Engineer: The target is an endonuclease from Verrucomicrobiales: MLTPTDIAEYGERHVEKWLIEHGYRCYHHKQLHGSKDLEARSDENNLLIHVSASLEPRHAPDLTQTDHDSVCARAMMLGFDPWMAQVQVDRHGDLFGEIEWKKLK

The starting binder is a nanobody, numbered sequentially along its chain: QVQLVESGGGLVQAGGSLRLSCAASGSISGFNVMGWYRQAPGKQRELVATITSAGQTLYADSVKGRFTISRDNAKNTVYLQMNSLKPEDTAVYYCRHTQRSSDTFKDYWGQGTQVTVSS

Structure prediction before any mutation:
């Protein structure tokens, strides 16, 4: 049985794989306050991505207002585009369906 | 909306070559990524190669040095040159096109083309 920590880790790994396949270099950043945003850099643009993950069939939760504001504020300071990636995994940690991308504010 | 048409699959003997093509049509945005994925019976679909509209490539370790991905941006067409083919390359090959749309990323998949490598 996957733990909540396992689900989050698998979700982040799937998003990183997607980003690499799409021409991004990924940096897994934790701020001193425990933020789990991914930085993705390319020659075209740079993305700051909050990953939200769940075990199928449960939908990955939307950002709280606090997390939304935090991601957007950090993206503004970096000059990055803020995004959310919503990921479902199965009981083996494999991707279920497609990653759902949402550009933030 | 983007429509993908694959061609070039077929039956070939081990050591042979094939060239796959995938033409994208419809509402193509500027930055996009095209690529090839494959799925053998009973296996998960796996990456073969991708190429961005800027020409950056990525290859699966299993095909490096044997396969070459290229694209013609004027025709919105991606090619996969497959050399030194092995029986384990046998699979349905799917073209994938990913582009940014409004406030999300959109994925489009072709119907697939069969590649069969006999010994």
């Amino acid at each position: 049985m996957l733990t909540p920590t396992d689900i989050a880790e698998y979700g982040e790994r799937h998003v990183e794989k997607w980003l690499i396949e799409h021409g991004y270099r990924c940096y897994h950043h934790k701020q001193l306050h425990g933020s789990k945003d991914l930085e993705a850099r390319s020659d075209e643009n740079n993305l700051l991505i909050h990953v939200s993950a769940s075990l199928e069939p449960r939908h990955a939760p939307d950002l709280t207002q606090t997390d939304h504001d935090s991601v957007c504020a950090r993206a503004m300071m970096l000059g990055f585009d803020p995004w959310m990636a919503q990921v479902q995994v199965d009981r083996h940690g494999d991707l279920f369906g497609e990653i759902e991308w949402k550009k933030l504010k | 909306q983007v429509q993908l048409v694959e061609s070039g699959g077929g039956l070939v003997q081990a050591g042979g070559s094939l060239r796959l093509s995938c033409a994208a049509s419809g509402s193509i945005s500027g930055f996009n990524v095209m690529g090839w994925y494959r799925q053998a019976p009973g296996k998960q679909r796996e990456l073969v190669a991708t190429i961005t509209s800027a020409g950056q490539t990525l290859y699966a370790d299993s095909v490096k040095g044997r396969f070459t991905i290229s694209r013609d941006n004027a025709k919105n067409t991606v090619y996969l040159q497959m050399n030194s083919l092995k029986p384990e390359d046998t699979a349905v090959y799917y073209c994938r096109h990913t582009q940014r749309s409004s406030d999300t990323f959109k994925d489009y998949w072709g119907q697939g083309t069969q590649v069969t490598v006999s010994s």

Analyst: Every structure and binding effect discussed here is predicted by computation, not measured.

Engineer: The first trial puts isoleucine in place of both Asp103 and Phe105 in the binder's CDR3. Asp103 pairs backbones with the target's Lys103, and Phe105 rests against its Trp18, Trp83 and Trp101. Does binding weaken?

Analyst: Yes, it is predicted to be far weaker, with no reliable pose. Either mutation could be responsible, so the starting design remains the running best.

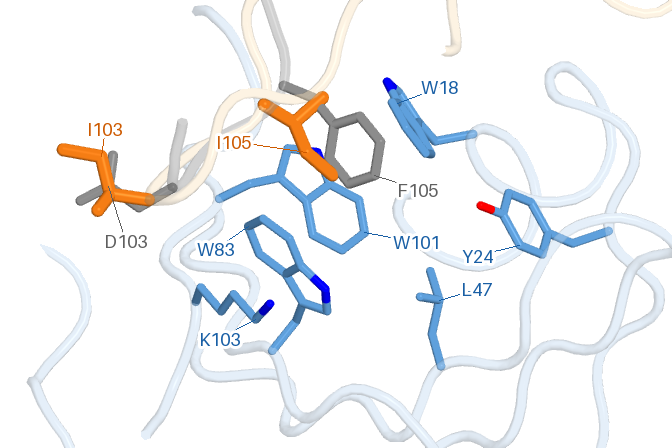
Isoleucine in place of Asp103 and Phe105 near the target's Trp18, Trp83, Trp101 and Lys103, with old side chains gray, new ones orange and target residues blue. Only one of the repeated predictions is pictured each time, with dashes for its possible hydrogen bonds; the description keeps to bonds found in a majority of the models.

Engineer: Take tyrosine in place of Phe31 in CDR1, with arginine in place of Gln56 in CDR2. Phe31 touches the target's Glu44, and Gln56 grazes its Gly23. Gain, loss or neutral?

Analyst: A predicted gain, and both carry forward. Tyr31 keeps that contact, adds the target's Tyr24 and hydrogen-bonds to its His22 backbone. Arg56 settles against the target's Gly23, despite the like-charged Arg25 nearby. Either mutation may be helping.

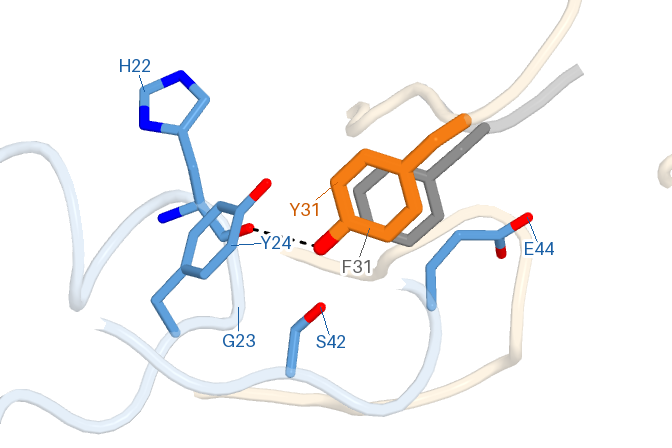
Tyrosine in place of Phe31, near the target's His22, Tyr24 and Glu44.

Engineer: Would tyrosine in place of Phe105, among the target's tryptophans, be a gain or a loss?

Analyst: A predicted loss. The ring keeps its packing and hydrogen-bonds to the target's Tyr24, but the binder's Arg100 loses the target's Asp81 and Trp83. Accommodating the hydroxyl may shift the loop.

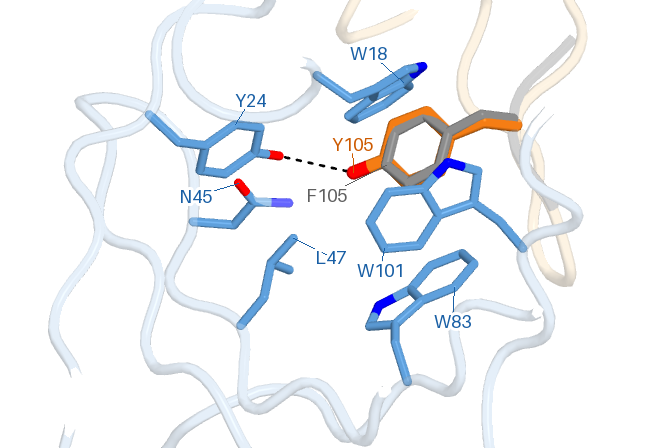
Tyrosine in place of Phe105, with the target's Trp18, Tyr24, Trp83 and Trp101.

Engineer: Tyr31 meets the target's His22, Tyr24 and Glu44. Does histidine in its place make a weaker binder?

Analyst: Not weaker, just about equivalent in the prediction. His31 keeps only the target's Glu44, and the binder's Arg56 slips off Gly23, so those lost contacts seem dispensable. Tyrosine stays.

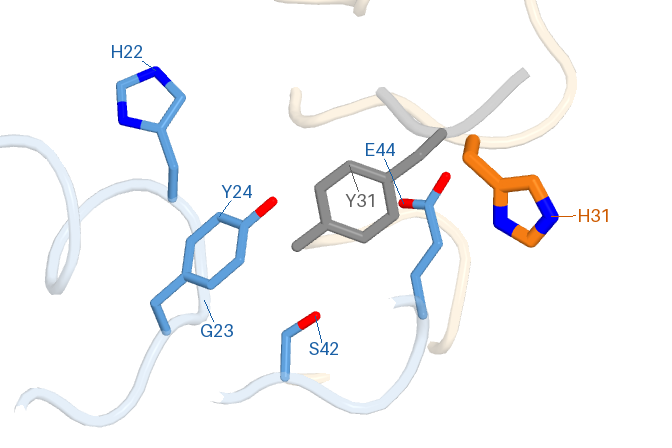
Histidine in place of Tyr31, near the target's His22, Tyr24 and Glu44.

Engineer: Arg96 in CDR3 forms a salt bridge with the target's Glu21. How would you label proline in its place?

Analyst: As a predicted loss. Pro96 makes no lasting contact. The binder's Asp107 gains hydrogen bonds to the target's Trp18 and His22, but its Tyr31 and Thr50 lose theirs to the target's backbone. Proline may distort the loop's base as well as removing the charge.

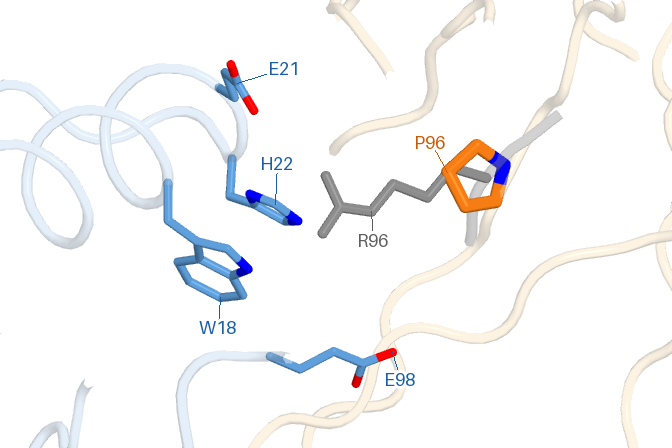
Proline in place of Arg96, near the target's Trp18, Glu21 and His22.

Engineer: Would alanine in place of Tyr31, removing the ring beside the target's Tyr24 and Glu44, help or hurt?

Analyst: Neither, by prediction. Ala31 only brushes the target's Glu44, and the binder's Arg56 again leaves Gly23. The position appears tolerant, and the running best is unchanged.

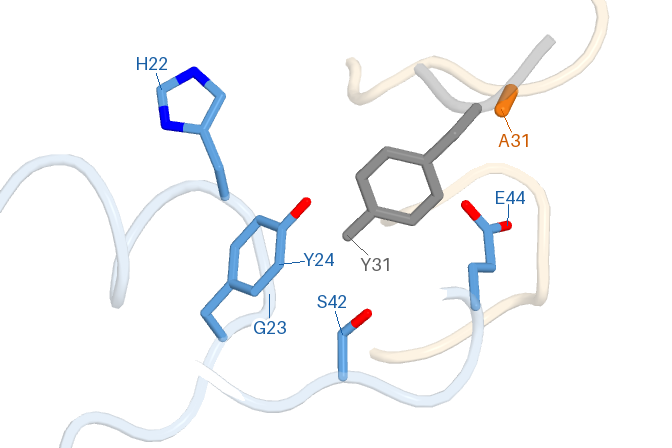
Alanine in place of Tyr31, near the target's His22, Tyr24 and Glu44.

Engineer: Leu58 in CDR2 lies against the target's Ile20 and Glu21. Does aspartate in its place weaken binding?

Analyst: Yes, the predicted loss is large. Asp58 hardly reaches the target's Ile20. It probably gives up nonpolar packing while bringing a negative charge near the target's Glu21.

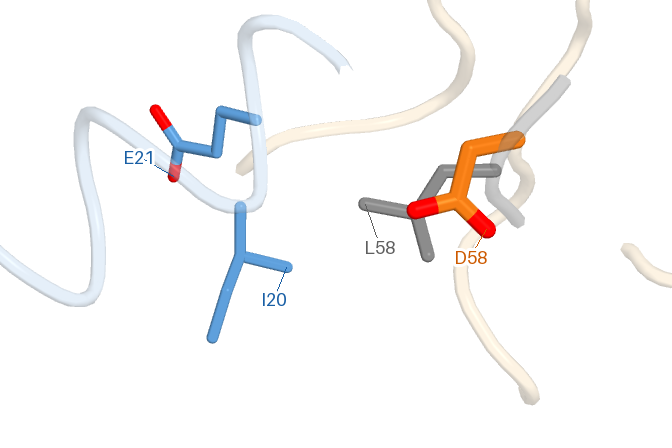
Aspartate in place of Leu58, beside the target's Ile20 and Glu21.

Engineer: Consider phenylalanine in place of that same Leu58, with glutamate in place of Thr98. In CDR3, Thr98 touches the target's Trp18 and hydrogen-bonds to its His22. Gain, loss or neutral?

Analyst: A large predicted loss, with no dependable pose. Burying a charge against the target's Trp18 could be costly, but this trial cannot separate the mutations.

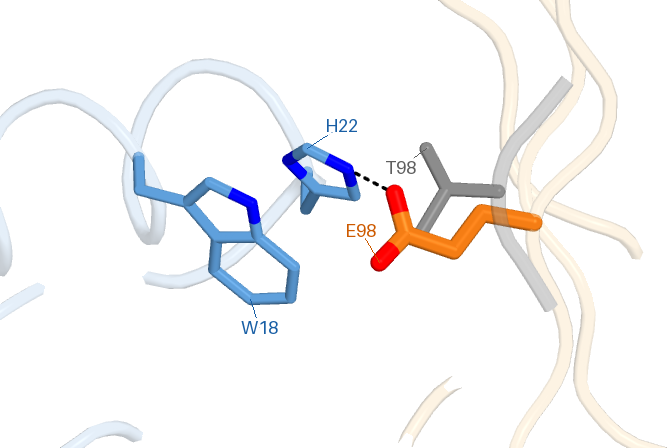
Glutamate in place of Thr98, beside the target's Trp18 and His22.

Engineer: Thr104 in CDR3 hydrogen-bonds to the target's Trp101 backbone. Would isoleucine in its place be a gain or a loss?

Analyst: A large loss in the prediction. Ile104 only skims the target's Trp83 and Trp101, though the binder's Asp103 now leans on the target's Lys103. The missing hydrogen bond probably anchored the loop.

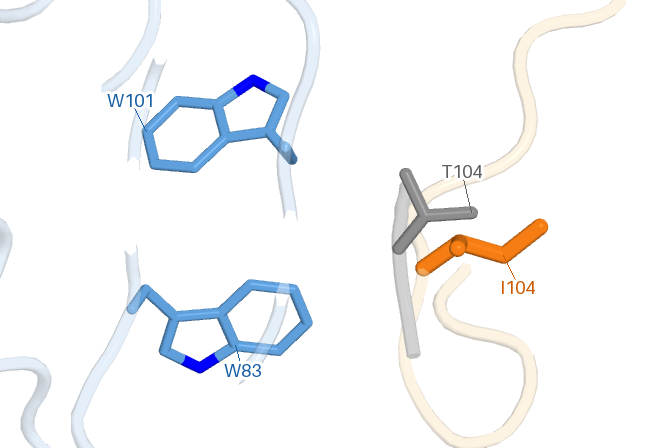
Isoleucine in place of Thr104, near the target's Trp83 and Trp101.

Engineer: Is the binder weaker with glutamine in place of Leu58, against the target's Ile20 and Glu21?

Analyst: Yes, weaker as modelled, though less so than with aspartate. Gln58 scarcely touches the target's Ile20, suggesting that lost packing hurts even without a charge.

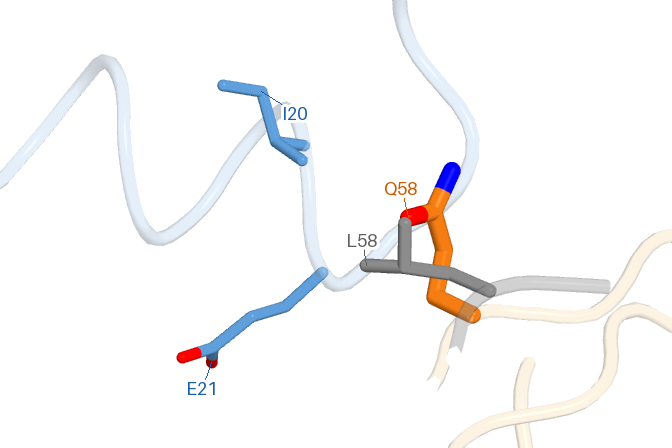
Glutamine in place of Leu58, beside the target's Ile20 and Glu21.

Engineer: How would you label tyrosine in place of Leu58, on that same patch?

Analyst: As a predicted gain, giving a new running best. Tyr58 packs against the target's Ile20 and Glu21, perhaps covering them more fully. Elsewhere, the binder's Ala54 reaches the target's Glu44, and its Arg100 hydrogen-bonds to the target's Asn45. The binder's Tyr37 loses its packing on Glu21 and Arg96 its salt bridge, so that bridge seems not to be essential.

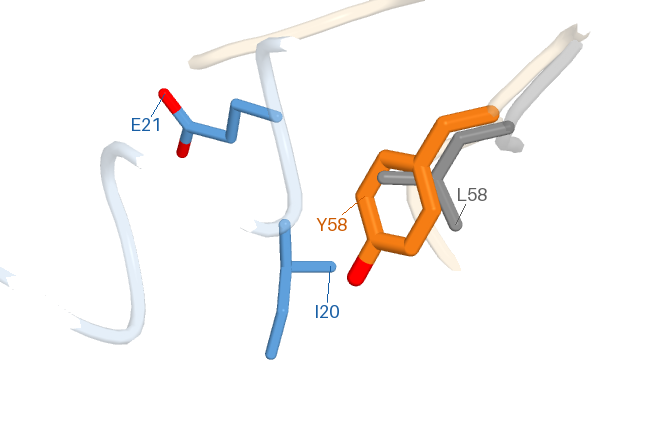
Tyrosine in place of Leu58, beside the target's Ile20 and Glu21.

Engineer: What about histidine in place of Tyr31 with aspartate in place of Tyr58? Those rings meet the target's His22, Tyr24 and Glu44, and its Ile20 and Glu21, respectively.

Analyst: A large predicted loss, without a trustworthy pose. The earlier single mutations point to Asp58 as the likelier cause.

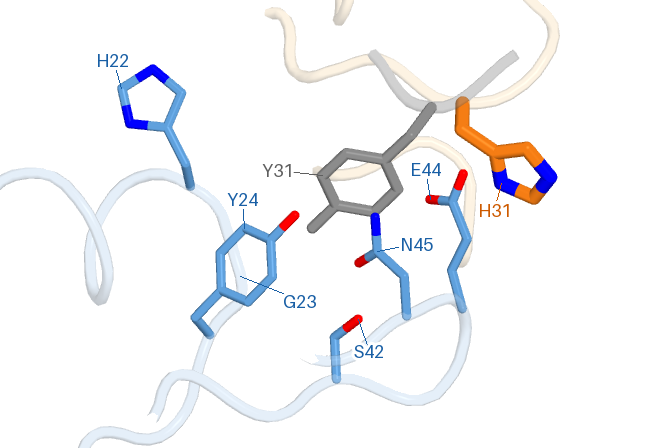
Histidine in place of Tyr31, near the target's His22, Tyr24 and Glu44.

Engineer: Val33 in CDR1 touches the target's His22, and Asp107 in CDR3 sits near its like-charged Glu98. Do glutamine in place of Val33 and arginine in place of Asp107 weaken binding?

Analyst: Yes, the pair is predicted to be weaker. Gln33 hydrogen-bonds to the target's Glu21 backbone, and Arg107 to its Ile99 backbone, with a salt bridge to Glu98. However, the binder's Thr50, Ala54 and Arg100 lose contacts. The new bonds may cost the wider fit, though neither mutation is isolated.

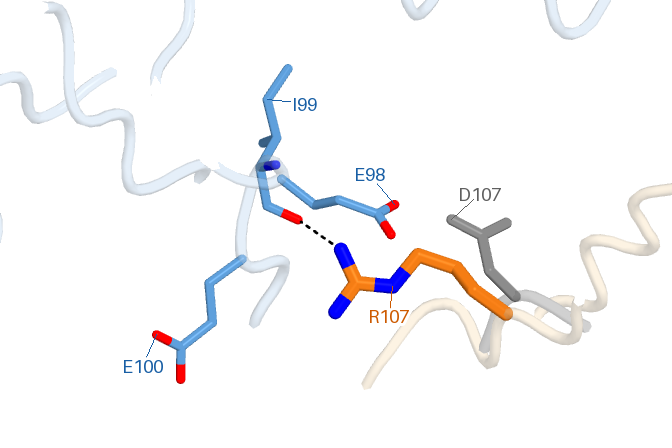
Arginine in place of Asp107, near the target's Glu98 and Ile99.

Engineer: Arg100 in CDR3 forms a salt bridge with the target's Asp81, meets its Asn45 and Trp83, and sits near its Lys103. Is glutamine in its place a gain, a loss or neutral?

Analyst: Neutral in the prediction, so arginine stays. Gln100 keeps the target's Asn45 and Trp83, while the binder's Ala54 leaves Glu44. Losing the salt bridge may be offset by relieving repulsion from the target's Lys103.

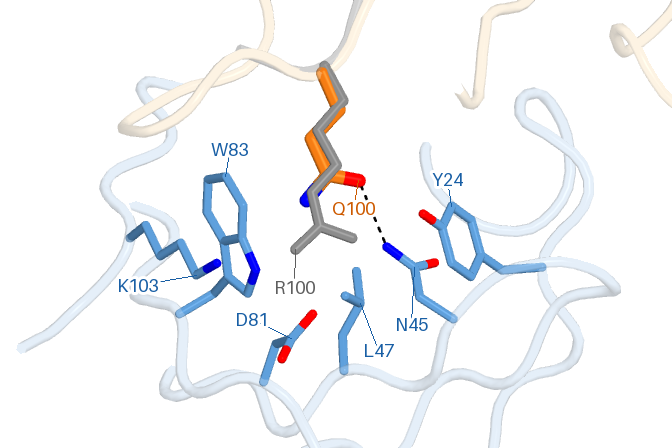
Glutamine in place of Arg100, near the target's Asn45, Asp81, Trp83 and Lys103.

Engineer: Phe105 now touches the target's Leu47 as well as the tryptophans. Would isoleucine in its place, alone, help or hurt?

Analyst: It is predicted to hurt badly, leaving no reliable pose. A smaller, branched side chain probably cannot fill this aromatic pocket, which could suffice to explain the first trial.

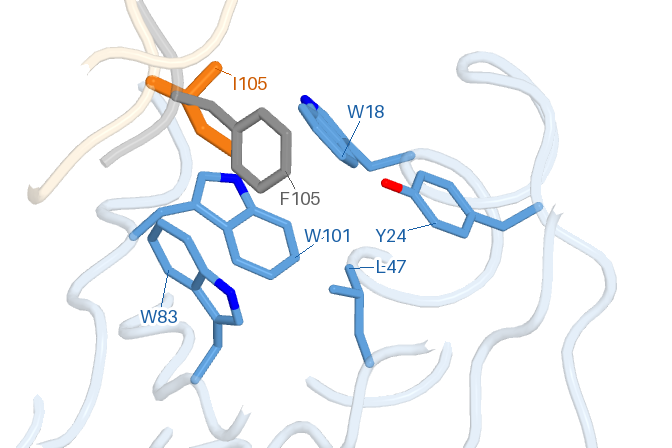
Isoleucine in place of Phe105, with the target's Trp18, Leu47, Trp83 and Trp101.

Engineer: Does leucine in place of both Tyr58 and Thr98 weaken binding? Tyr58 covers the target's Ile20 and Glu21, and Thr98 meets its Trp18 and His22.

Analyst: Yes, greatly, as modelled. Leu58 holds only the target's Ile20, and Leu98 still packs but loses the hydrogen bond to its His22. The binder's Arg56 gains a hydrogen bond, while its Thr50, Ala54 and Arg100 lose packing. Both mutations may contribute.

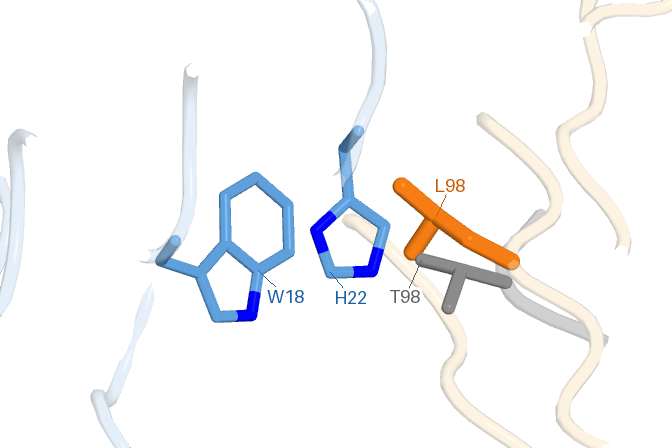
Leucine in place of Thr98, beside the target's Trp18 and His22.

Engineer: How would you label isoleucine in place of Val33, against the target's His22?

Analyst: As a large predicted loss. Ile33 keeps that contact, and the binder's Ala54 leaves the target's Glu44. Crowding is possible, but the contacts do not explain so large an effect.

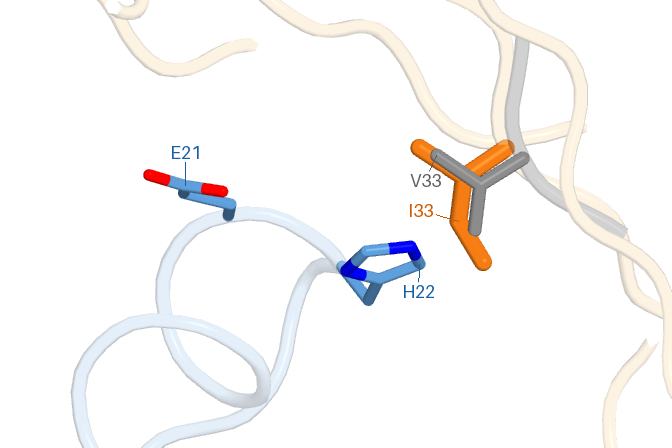
Isoleucine in place of Val33, near the target's Glu21 and His22.

Engineer: Would lysine in place of Arg100, among the target's Asn45, Asp81, Trp83 and Lys103, be a gain or a loss?

Analyst: A predicted gain, and it carries forward. Lys100 keeps the salt bridge to the target's Asp81, packs against its Asn45 and Trp83, and no longer sits close to its Lys103. Lysine seems to keep the attraction without the repulsion, whereas glutamine drops both.

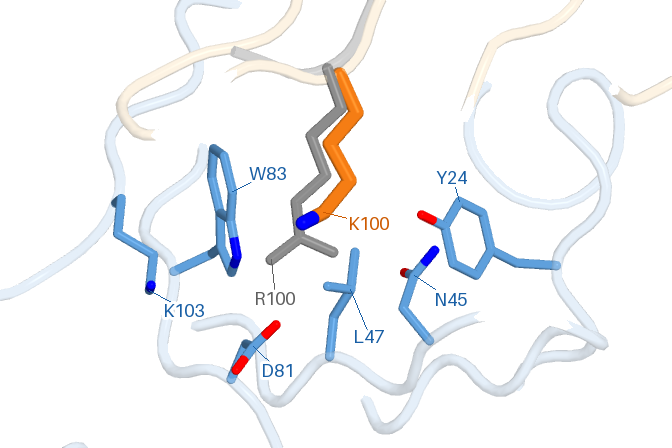
Lysine in place of Arg100, near the target's Asn45, Asp81, Trp83 and Lys103.

Engineer: Thr52 in CDR2 just grazes the target's His22 and Gly23. Does isoleucine in its place weaken binding?

Analyst: Not weaker, just about equal by prediction, so threonine stays. Ile52 touches the target's Asp43, and the binder's Tyr37 and Arg56 gain hydrogen bonds to the target's Glu21 and Gly23 backbone, respectively, without apparent benefit.

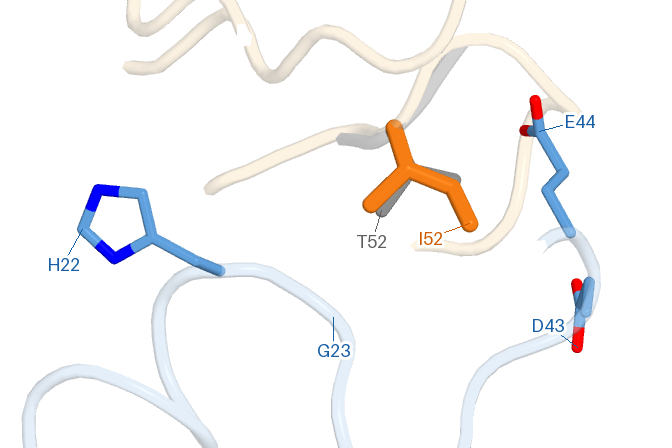
Isoleucine in place of Thr52, near the target's His22, Gly23 and Asp43.

Engineer: Which design comes out best overall?

Analyst: The one carrying Tyr31, Arg56, Tyr58 and Lys100. It has a confidently modelled interface and is predicted to bind far better than the start: QVQLVESGGGLVQAGGSLRLSCAASGSISGYNVMGWYRQAPGKQRELVATITSAGRTYYADSVKGRFTISRDNAKNTVYLQMNSLKPEDTAVYYCRHTQKSSDTFKDYWGQGTQVTVSS

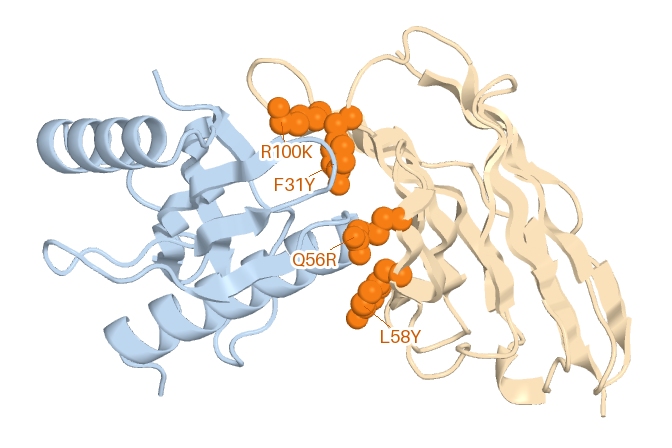
The final complex, with the target pale blue, the binder pale orange and side chains that differ from the start as orange spheres.

Engineer: What does this target want from a binder?

Analyst: The predictions favor phenylalanine at binder position 105, filling the pocket formed by the target's Trp18, Leu47, Trp83 and Trp101. Beside it, they favor Thr104 hydrogen-bonding to the target's backbone and Lys100 pairing with its Asp81. Against the target's helix, they favor tyrosine at 58 over Ile20 and Glu21, and compact Val33 at His22. Thr98 also looks worth keeping there, though it never changes alone. Binder positions 31 and 52 appear more forgiving.

They disfavor aspartate or glutamine at 58, isoleucine at 33, 104 or 105, tyrosine at 105 and proline at 96. An added hydrogen bond or salt bridge is no guarantee of a predicted gain, especially when established contacts give way elsewhere.